User: How can a binder hold on to a surface where greasy side chains lie among acidic and basic ones? The target is the iron donor protein CyaY from Tubulinosematidae, possibly a single domain of it.

Target sequence: MEKCNFNDSIKETLIKLYEKLFKSPFTSDIDLNNNVLTWKVANIGDYVFNKQSPTKQLWISSPISGPIKFDFVDCKFYNKKSDLFFKKYIRNELSSIKLRHNEK

Starting minibinder, 90 residues: GELSRSERLDQTEALMQIFRKIYKQLKEEYADELDDEDIQELKEFFRKERPVAVALVQSGAITIEEAYEEVKRKAEEFVRRIVRRRRRRQ

Computed backbone of the complex, before any changes:
């Protein structure tokens, strides 16, 4: 049987996100521990990406766009309210960070 | 024996935490000698080293402790080379 379960999928998602964000010039600090990814973005603020096992969700606190929750649907993380997959959400956040960086 | 997907992901996370610790220690230790471009080179060093270390640990070729010791040694040598290169330019 295919191994697409929530626990493994969210851990893999956070590991991949860590690698992407670790090399970013906007990152002042990043840590992944106990299913919580914390990302300190220079001159903007702190993100928290948190696993929520009871609801099978990924909860995010963004210093730019505020809180958002993603459901685990078909091996992906999706927010129905905004019609956003997690990967698109991350691209949108990175674009916003770049714009704010250029305005300094 | 064979590692489950969950066990492999746990090992990857443990190695990421170890590499972050080494990175932060070196960044702090050499803060007065490394500029922003040097920091990017150091980040790239860790980005390249992590998948190799993960593969070796997950295959059983080395332990996590052995991976820590080897990456720490390599990273310290890498930073010293950056510092020596900059001093020669001065």
């Amino acid at each position: 049987m295919e191994k697409c379960n929530f626990n493994d999928s969210i851990k893999e998602t956070l590991i991949k996100l860590y690698e992407k964000l670790f090399k970013s010039p906007f990152t002042s600090d990043i840590d992944l521990n106990n299913n919580v990814l914390t990302w300190k973005v220079a001159n903007i603020g702190d993100y928290v990406f948190n696993k929520q096992s009871p609801t099978k969700q990924l909860w995010i606190s963004s210093p730019i766009s505020g809180p958002i929750k993603f459901d685990f649907v078909d091996c992906k993380f999706y927010n129905k309210k905004s019609d956003l997959f997690f990967k698109k959400y991350i691209r949108n956040e990175l674009s916003s960070i770049k714009l704010r960086h250029n305005e300094k | 024996g064979e590692l489950s997907r969950s066990e492999r992901l746990d090992q990857t996370e443990a190695l990421m935490q170890i590499f972050r610790k080494i990175y932060k220690q070196l960044k702090e230790e050499y803060a007065d000698e490394l500029d922003d471009e040097d920091i990017q080179e150091l980040k790239e060093f860790f980005r390249k080293e992590r998948p190799v270390a993960v593969a070796l640990v997950q295959s059983g070729a080395i332990t996590i402790e052995e991976a820590y010791e080897e990456v720490k040694r390599k990273a310290e040598e890498f930073v010293r080379r950056i510092v020596r290169r900059r001093r020669r330019r001065q």

Model: In general, it has to cover nonpolar surface without stranding charges away from water or a partner. The starting design has no reliably predicted way of sitting on this target. All structures and binding changes here are computed, not measured.

User: Does E13V do anything to binding at all?

Model: Yes, it greatly strengthens predicted binding and becomes the running best. Val13, in the binder's first helix, rests against the target's Lys11 and Ile15. There is no dependable earlier pose for comparison, but valine probably suits that hydrocarbon surface better than glutamate, whose charge is costly to bury.

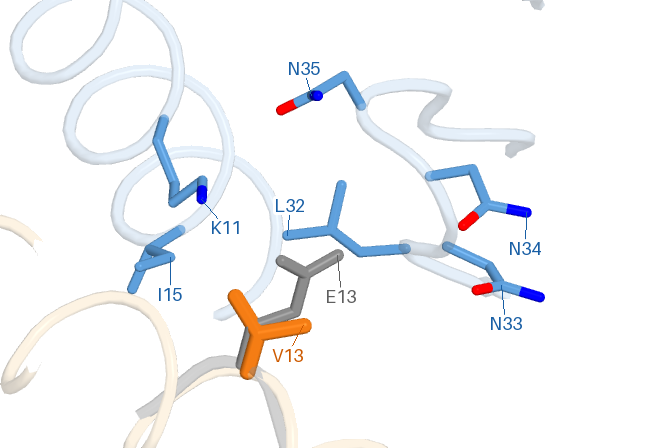
E13V, with the old side chain gray, the new one orange and target residues blue, including Lys11, Ile15 and Asn33. Only one of the repeated predictions is pictured each time, with dashes for its possible hydrogen bonds; the description keeps to bonds found in a majority of the models.

User: Give me a call on E66Q: keep, cut, or indifferent?

Model: Keep; predicted binding improves, so it joins the running best. Neither residue at this third-helix position steadily touches the target. An unfavorable approach between binder Arg47 and target Lys23 disappears, though the contacts don't show why.

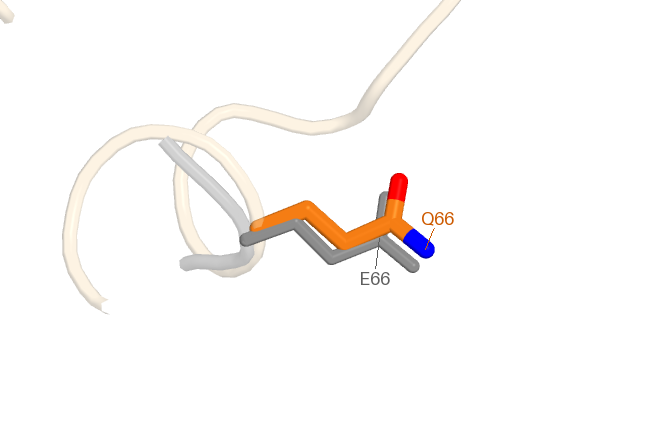
E66Q, with no target residue near enough to draw.

User: Suppose someone swaps in M16S. Is that an upgrade?

Model: No, a large predicted downgrade, so it is dropped. In the first helix, Met16 lies against target Ile15, Tyr18 and Leu32. Serine keeps only Tyr18, adding a backbone hydrogen bond to it. Among other shifts, the salt bridge from binder Arg50 to target Glu19 is lost. Serine seems too small and polar for this hydrophobic patch.

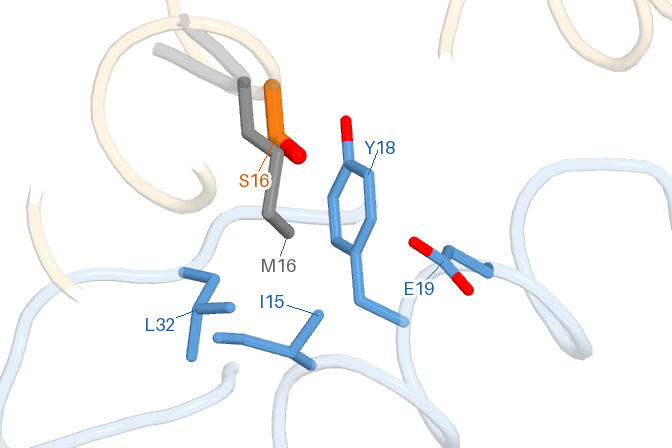
M16S beside target Ile15, Tyr18, Glu19 and Leu32.

User: Does M16I together with E28K weaken binding?

Model: No, the pair is predicted to strengthen it, and both carry forward. Ile16 covers the same target residues as methionine, while binder position 28 has no lasting contact before or after. Target Asn33 gains contact with binder Val13 and loses its hydrogen bond to binder Gln17. The stiffer isoleucine may fit better, but this trial cannot credit either substitution alone.

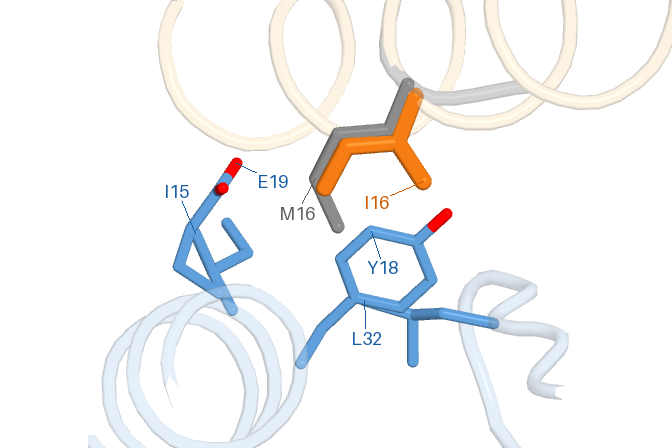
M16I beside target Ile15, Tyr18, Glu19 and Leu32.

User: Would R20S hurt the binder's grip?

Model: No, the modelled grip improves, making this the running best. Arg20, in the first helix, forms salt bridges with target Asp29 and Asp31 and a hydrogen bond to the Ile30 backbone. Serine only grazes target Tyr18, Ile30 and Asp31, but binder Lys24 gains a salt bridge to Asp31. Removing the bulky arginine may let lysine serve this acidic strand more comfortably.

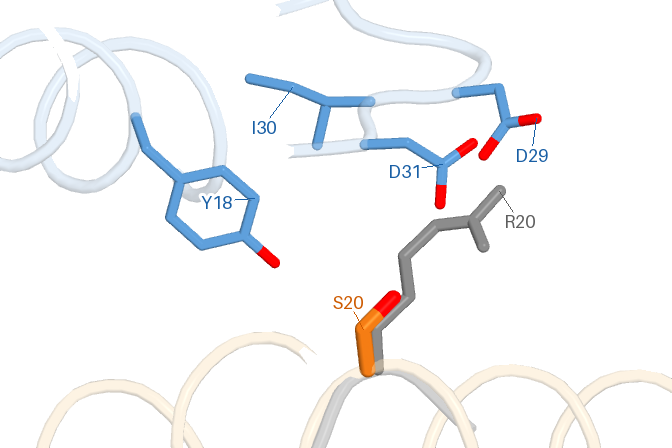
R20S near target Tyr18, Asp29, Ile30 and Asp31.

User: Does F46K have any effect on binding?

Model: Yes, it sharply weakens predicted binding, so Phe46 stays. Either side chain reaches target Phe22 from the second helix, but lysine is presumably a poor substitute for an aromatic partner. Binder Tyr23 also loses Phe22, and binder Gln17 and Lys43 lose hydrogen bonds to the target backbone.

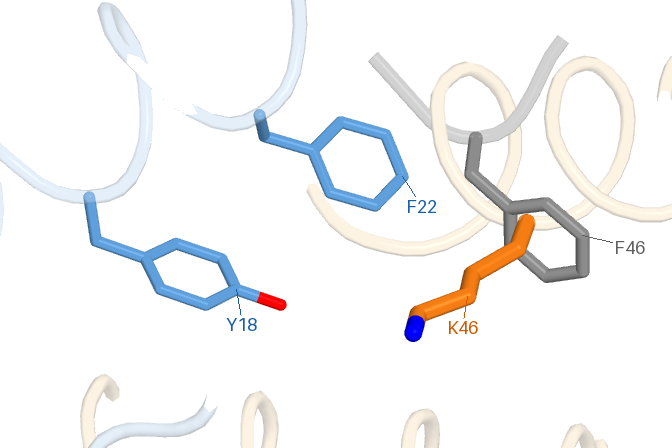
F46K beside target Tyr18 and Phe22.

User: Keep, cut, or indifferent on L9R?

Model: Cut; computed binding is far worse. Leu9, in the first helix, nestles among target Asp8, Lys11, Glu12 and Ile15. Arginine forms salt bridges with both acids, but binder Arg5 loses its own bridges to them. The substitution apparently displaces an existing partner while putting charge beside Ile15.

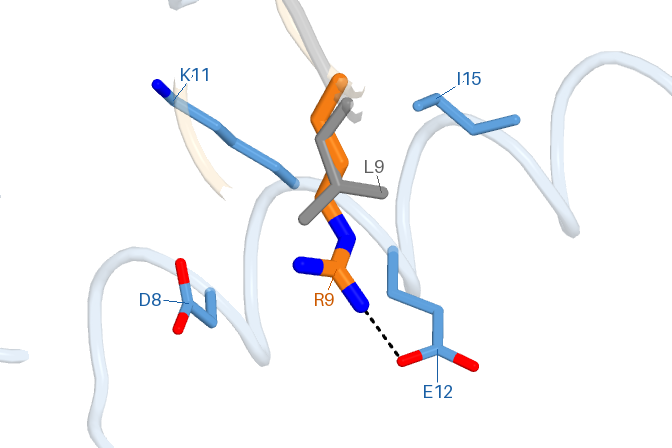
L9R among target Asp8, Lys11, Glu12 and Ile15.

User: Would swapping in Q58H and S59A be an upgrade?

Model: No, more of a wash in the predictions, and the running best stands. These second-helix positions make no steady target contact in either form.

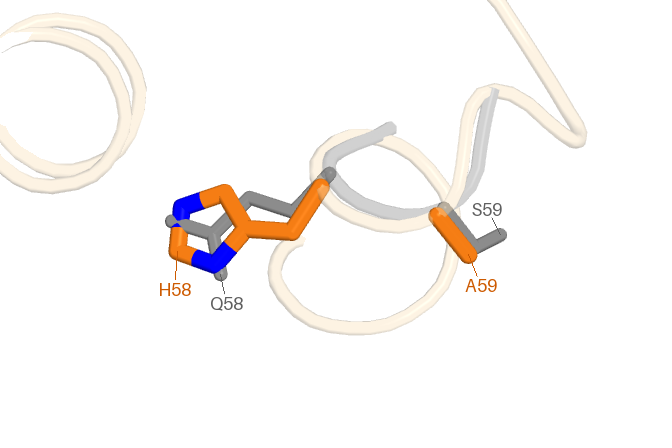
Q58H and S59A, with no target residue near enough to draw.

User: Does Y30F weaken binding?

Model: No, predicted binding looks unaffected, and Tyr30 stays. Neither ring engages the target from this first-helix position, so the hydroxyl seems to matter little.

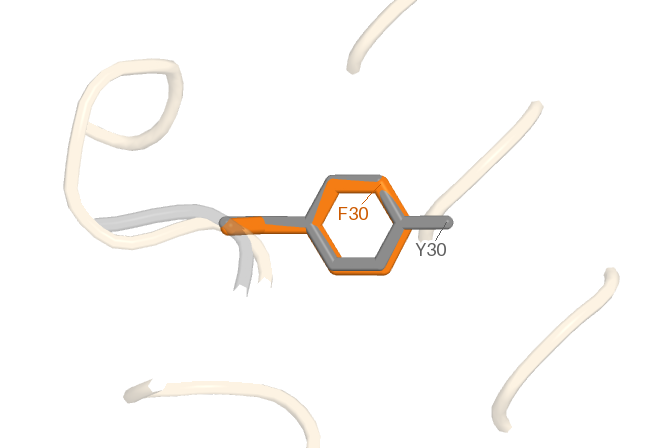
Y30F, with no target residue within drawing range.

User: Would the variant with L9E and K43E loosen the grip?

Model: Yes, it is expected to loosen it severely, and neither is kept. Glu9 still touches target Ile15 but, unlike leucine, brings negative charge beside Asp8 and Glu12, and binder Arg5 loses its bridge to Asp8. In the second helix, Glu43 retains lysine's contact with target Phe22 but not its hydrogen bond to the Ser24 backbone. Repulsion is plausible, though the blame cannot be divided.

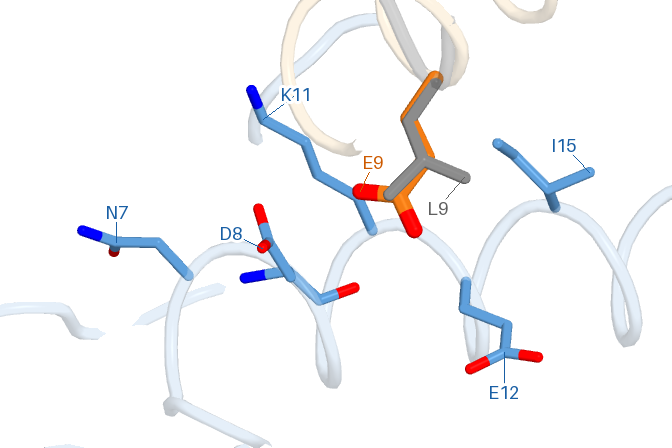
L9E near target Asp8, Lys11, Glu12 and Ile15.

User: Does I16K change binding at all?

Model: Yes, it greatly weakens modelled binding, so Ile16 remains. Lysine keeps contact with target Ile15 and Tyr18 and gains a salt bridge to Glu19, but loses Leu32. As with serine, a new polar bond apparently cannot repay lost hydrophobic coverage.

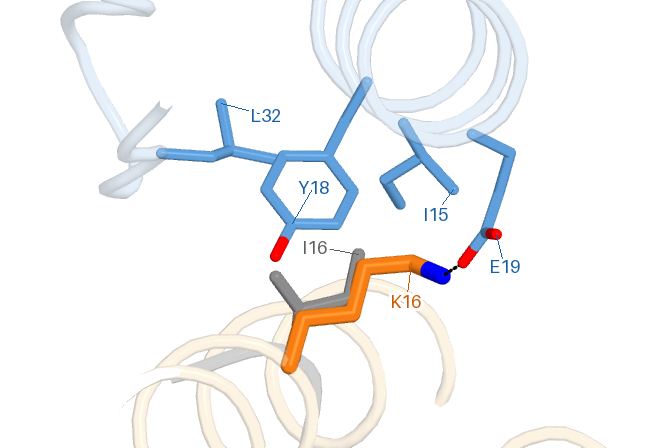
I16K beside target Ile15, Tyr18, Glu19 and Leu32.

User: What's the call on R5F with Q17L?

Model: Cut both; predicted binding worsens. Phe5 still touches target Asp8, but gives up arginine's contact with Glu2 and its salt bridges to Asp8 and Glu12. Leu17 only brushes target Leu32 and Asn33, losing glutamine's hydrogen bond to the Leu32 backbone. Either loss from the first helix could be responsible.

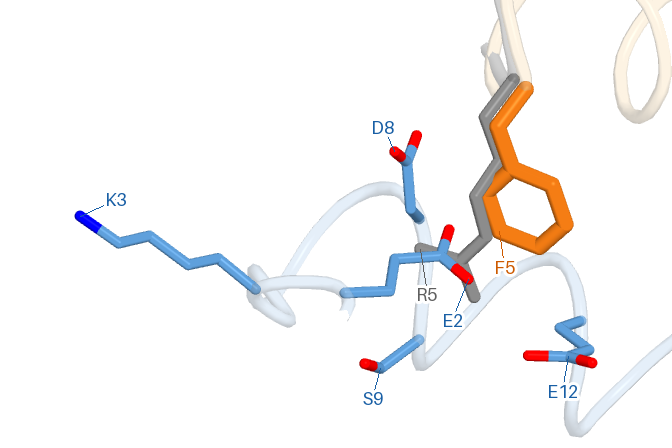
R5F near target Glu2, Asp8 and Glu12.

User: Suppose K24N goes in. Is binding better?

Model: No, it is a predicted downgrade, and Lys24 stays. Lysine bridges from the first helix to target Asp29 and Asp31, whereas asparagine hardly reaches Asp29. Binder Ser20 gains a hydrogen bond to target Tyr18, which seems insufficient to replace that charge pairing.

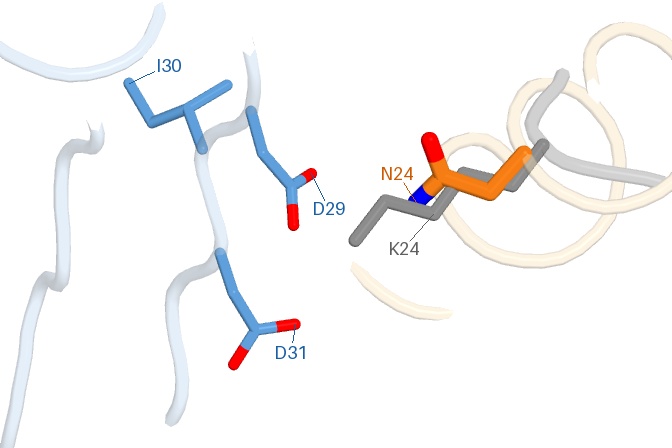
K24N near target Asp29, Ile30 and Asp31.

User: Is binding weaker with A14T?

Model: No, it looks unchanged in the predictions, and the substitution is left out. Although next to binder Val13, neither alanine nor threonine makes lasting contact with the target.

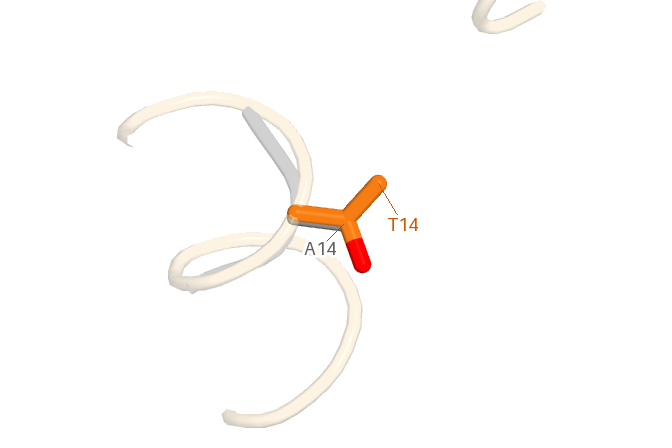
A14T, with no target residue close enough to show.

User: Would I22V hurt the binder's hold?

Model: No, binding is expected to hold steady, and Ile22 is retained. This trims a first-helix side chain that has no consistent target contact at either size.

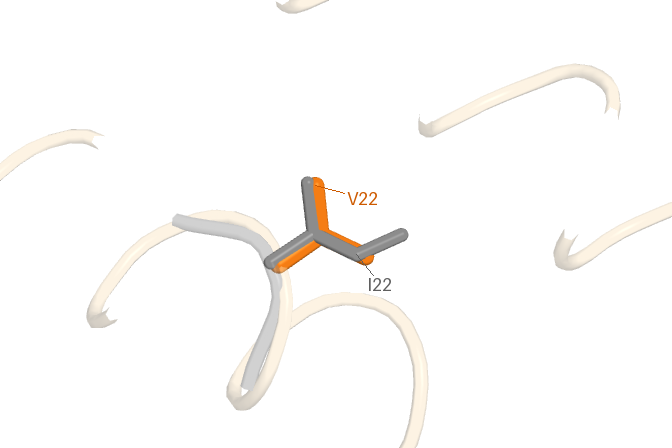
I22V, with no target residue near enough to draw.

User: Does L9S do anything to binding?

Model: Yes, it weakens predicted binding, so Leu9 stays. Serine touches only target Lys11, giving up Asp8, Glu12 and Ile15. The setback is smaller than with arginine, suggesting that lost packing costs less here than a badly placed charge.

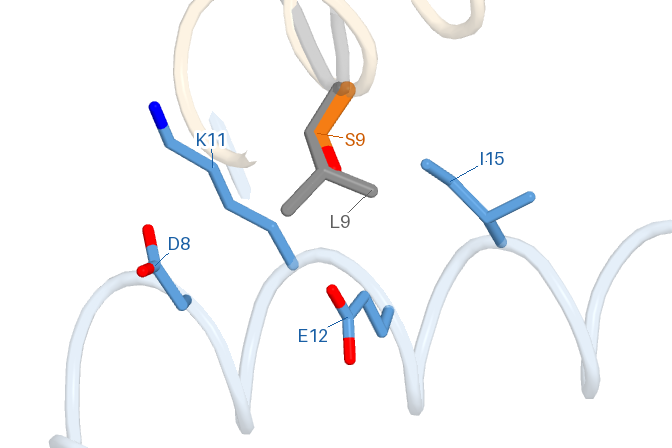
L9S among target Asp8, Lys11, Glu12 and Ile15.

User: Give me a call on E76L.

Model: Indifferent; computed binding is flat, and the running best is unchanged. Neither side chain at this third-helix position has a steady partner on the target.

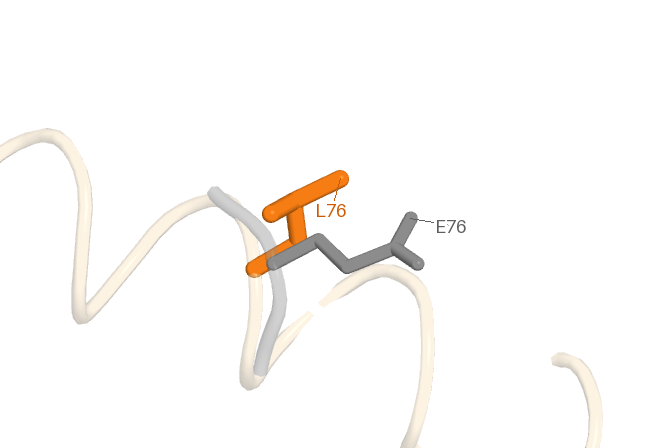
E76L, with no target residue within drawing range.

User: Which design comes out best overall?

Model: The one carrying E13V, M16I, R20S, E28K and E66Q. Its predicted binding is far better than the starting design's, and its interface is confidently modelled.

Final sequence: GELSRSERLDQTVALIQIFSKIYKQLKKEYADELDDEDIQELKEFFRKERPVAVALVQSGAITIEQAYEEVKRKAEEFVRRIVRRRRRRQ

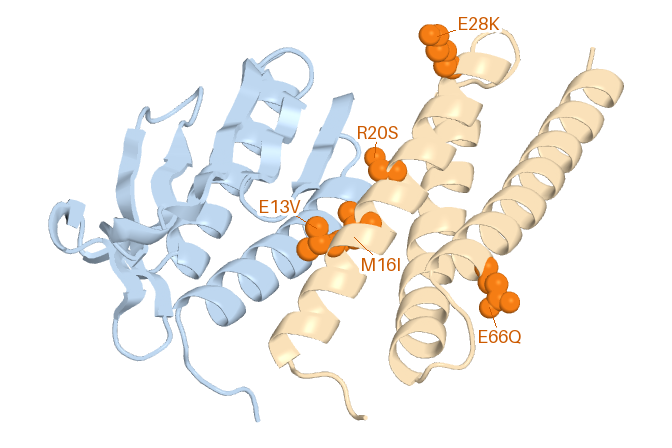
The whole final complex, with the target pale blue, the binder pale orange and side chains that differ from the start as orange spheres.

User: So what does this target want from a binder?

Model: The predictions favor a nonpolar stripe along the first helix, with Leu9, Val13 and Ile16 gathered around target Ile15, and Ile16 also reaching Tyr18 and Leu32. They favor an aromatic ring at binder position 46, joining Tyr23 and Lys43 against target Phe22.

Around those patches, the favored design pairs long positive side chains with target acids: Arg5 with Asp8 and Glu12, Lys24 with Asp29 and Asp31, and Arg50 with Glu19. Of these, only Lys24 is tested alone. Binder Asp10 pairs with target Lys11, Gln17 and Lys43 hydrogen-bond to the target backbone, and a small serine suits binder position 20 better than arginine.

The predictions argue against glutamate at binder position 13, charged residues or serine at 9 and 16, and lysine at 46. At 9 and 16, they favor hydrophobic fit even when a charged replacement offers a new salt bridge.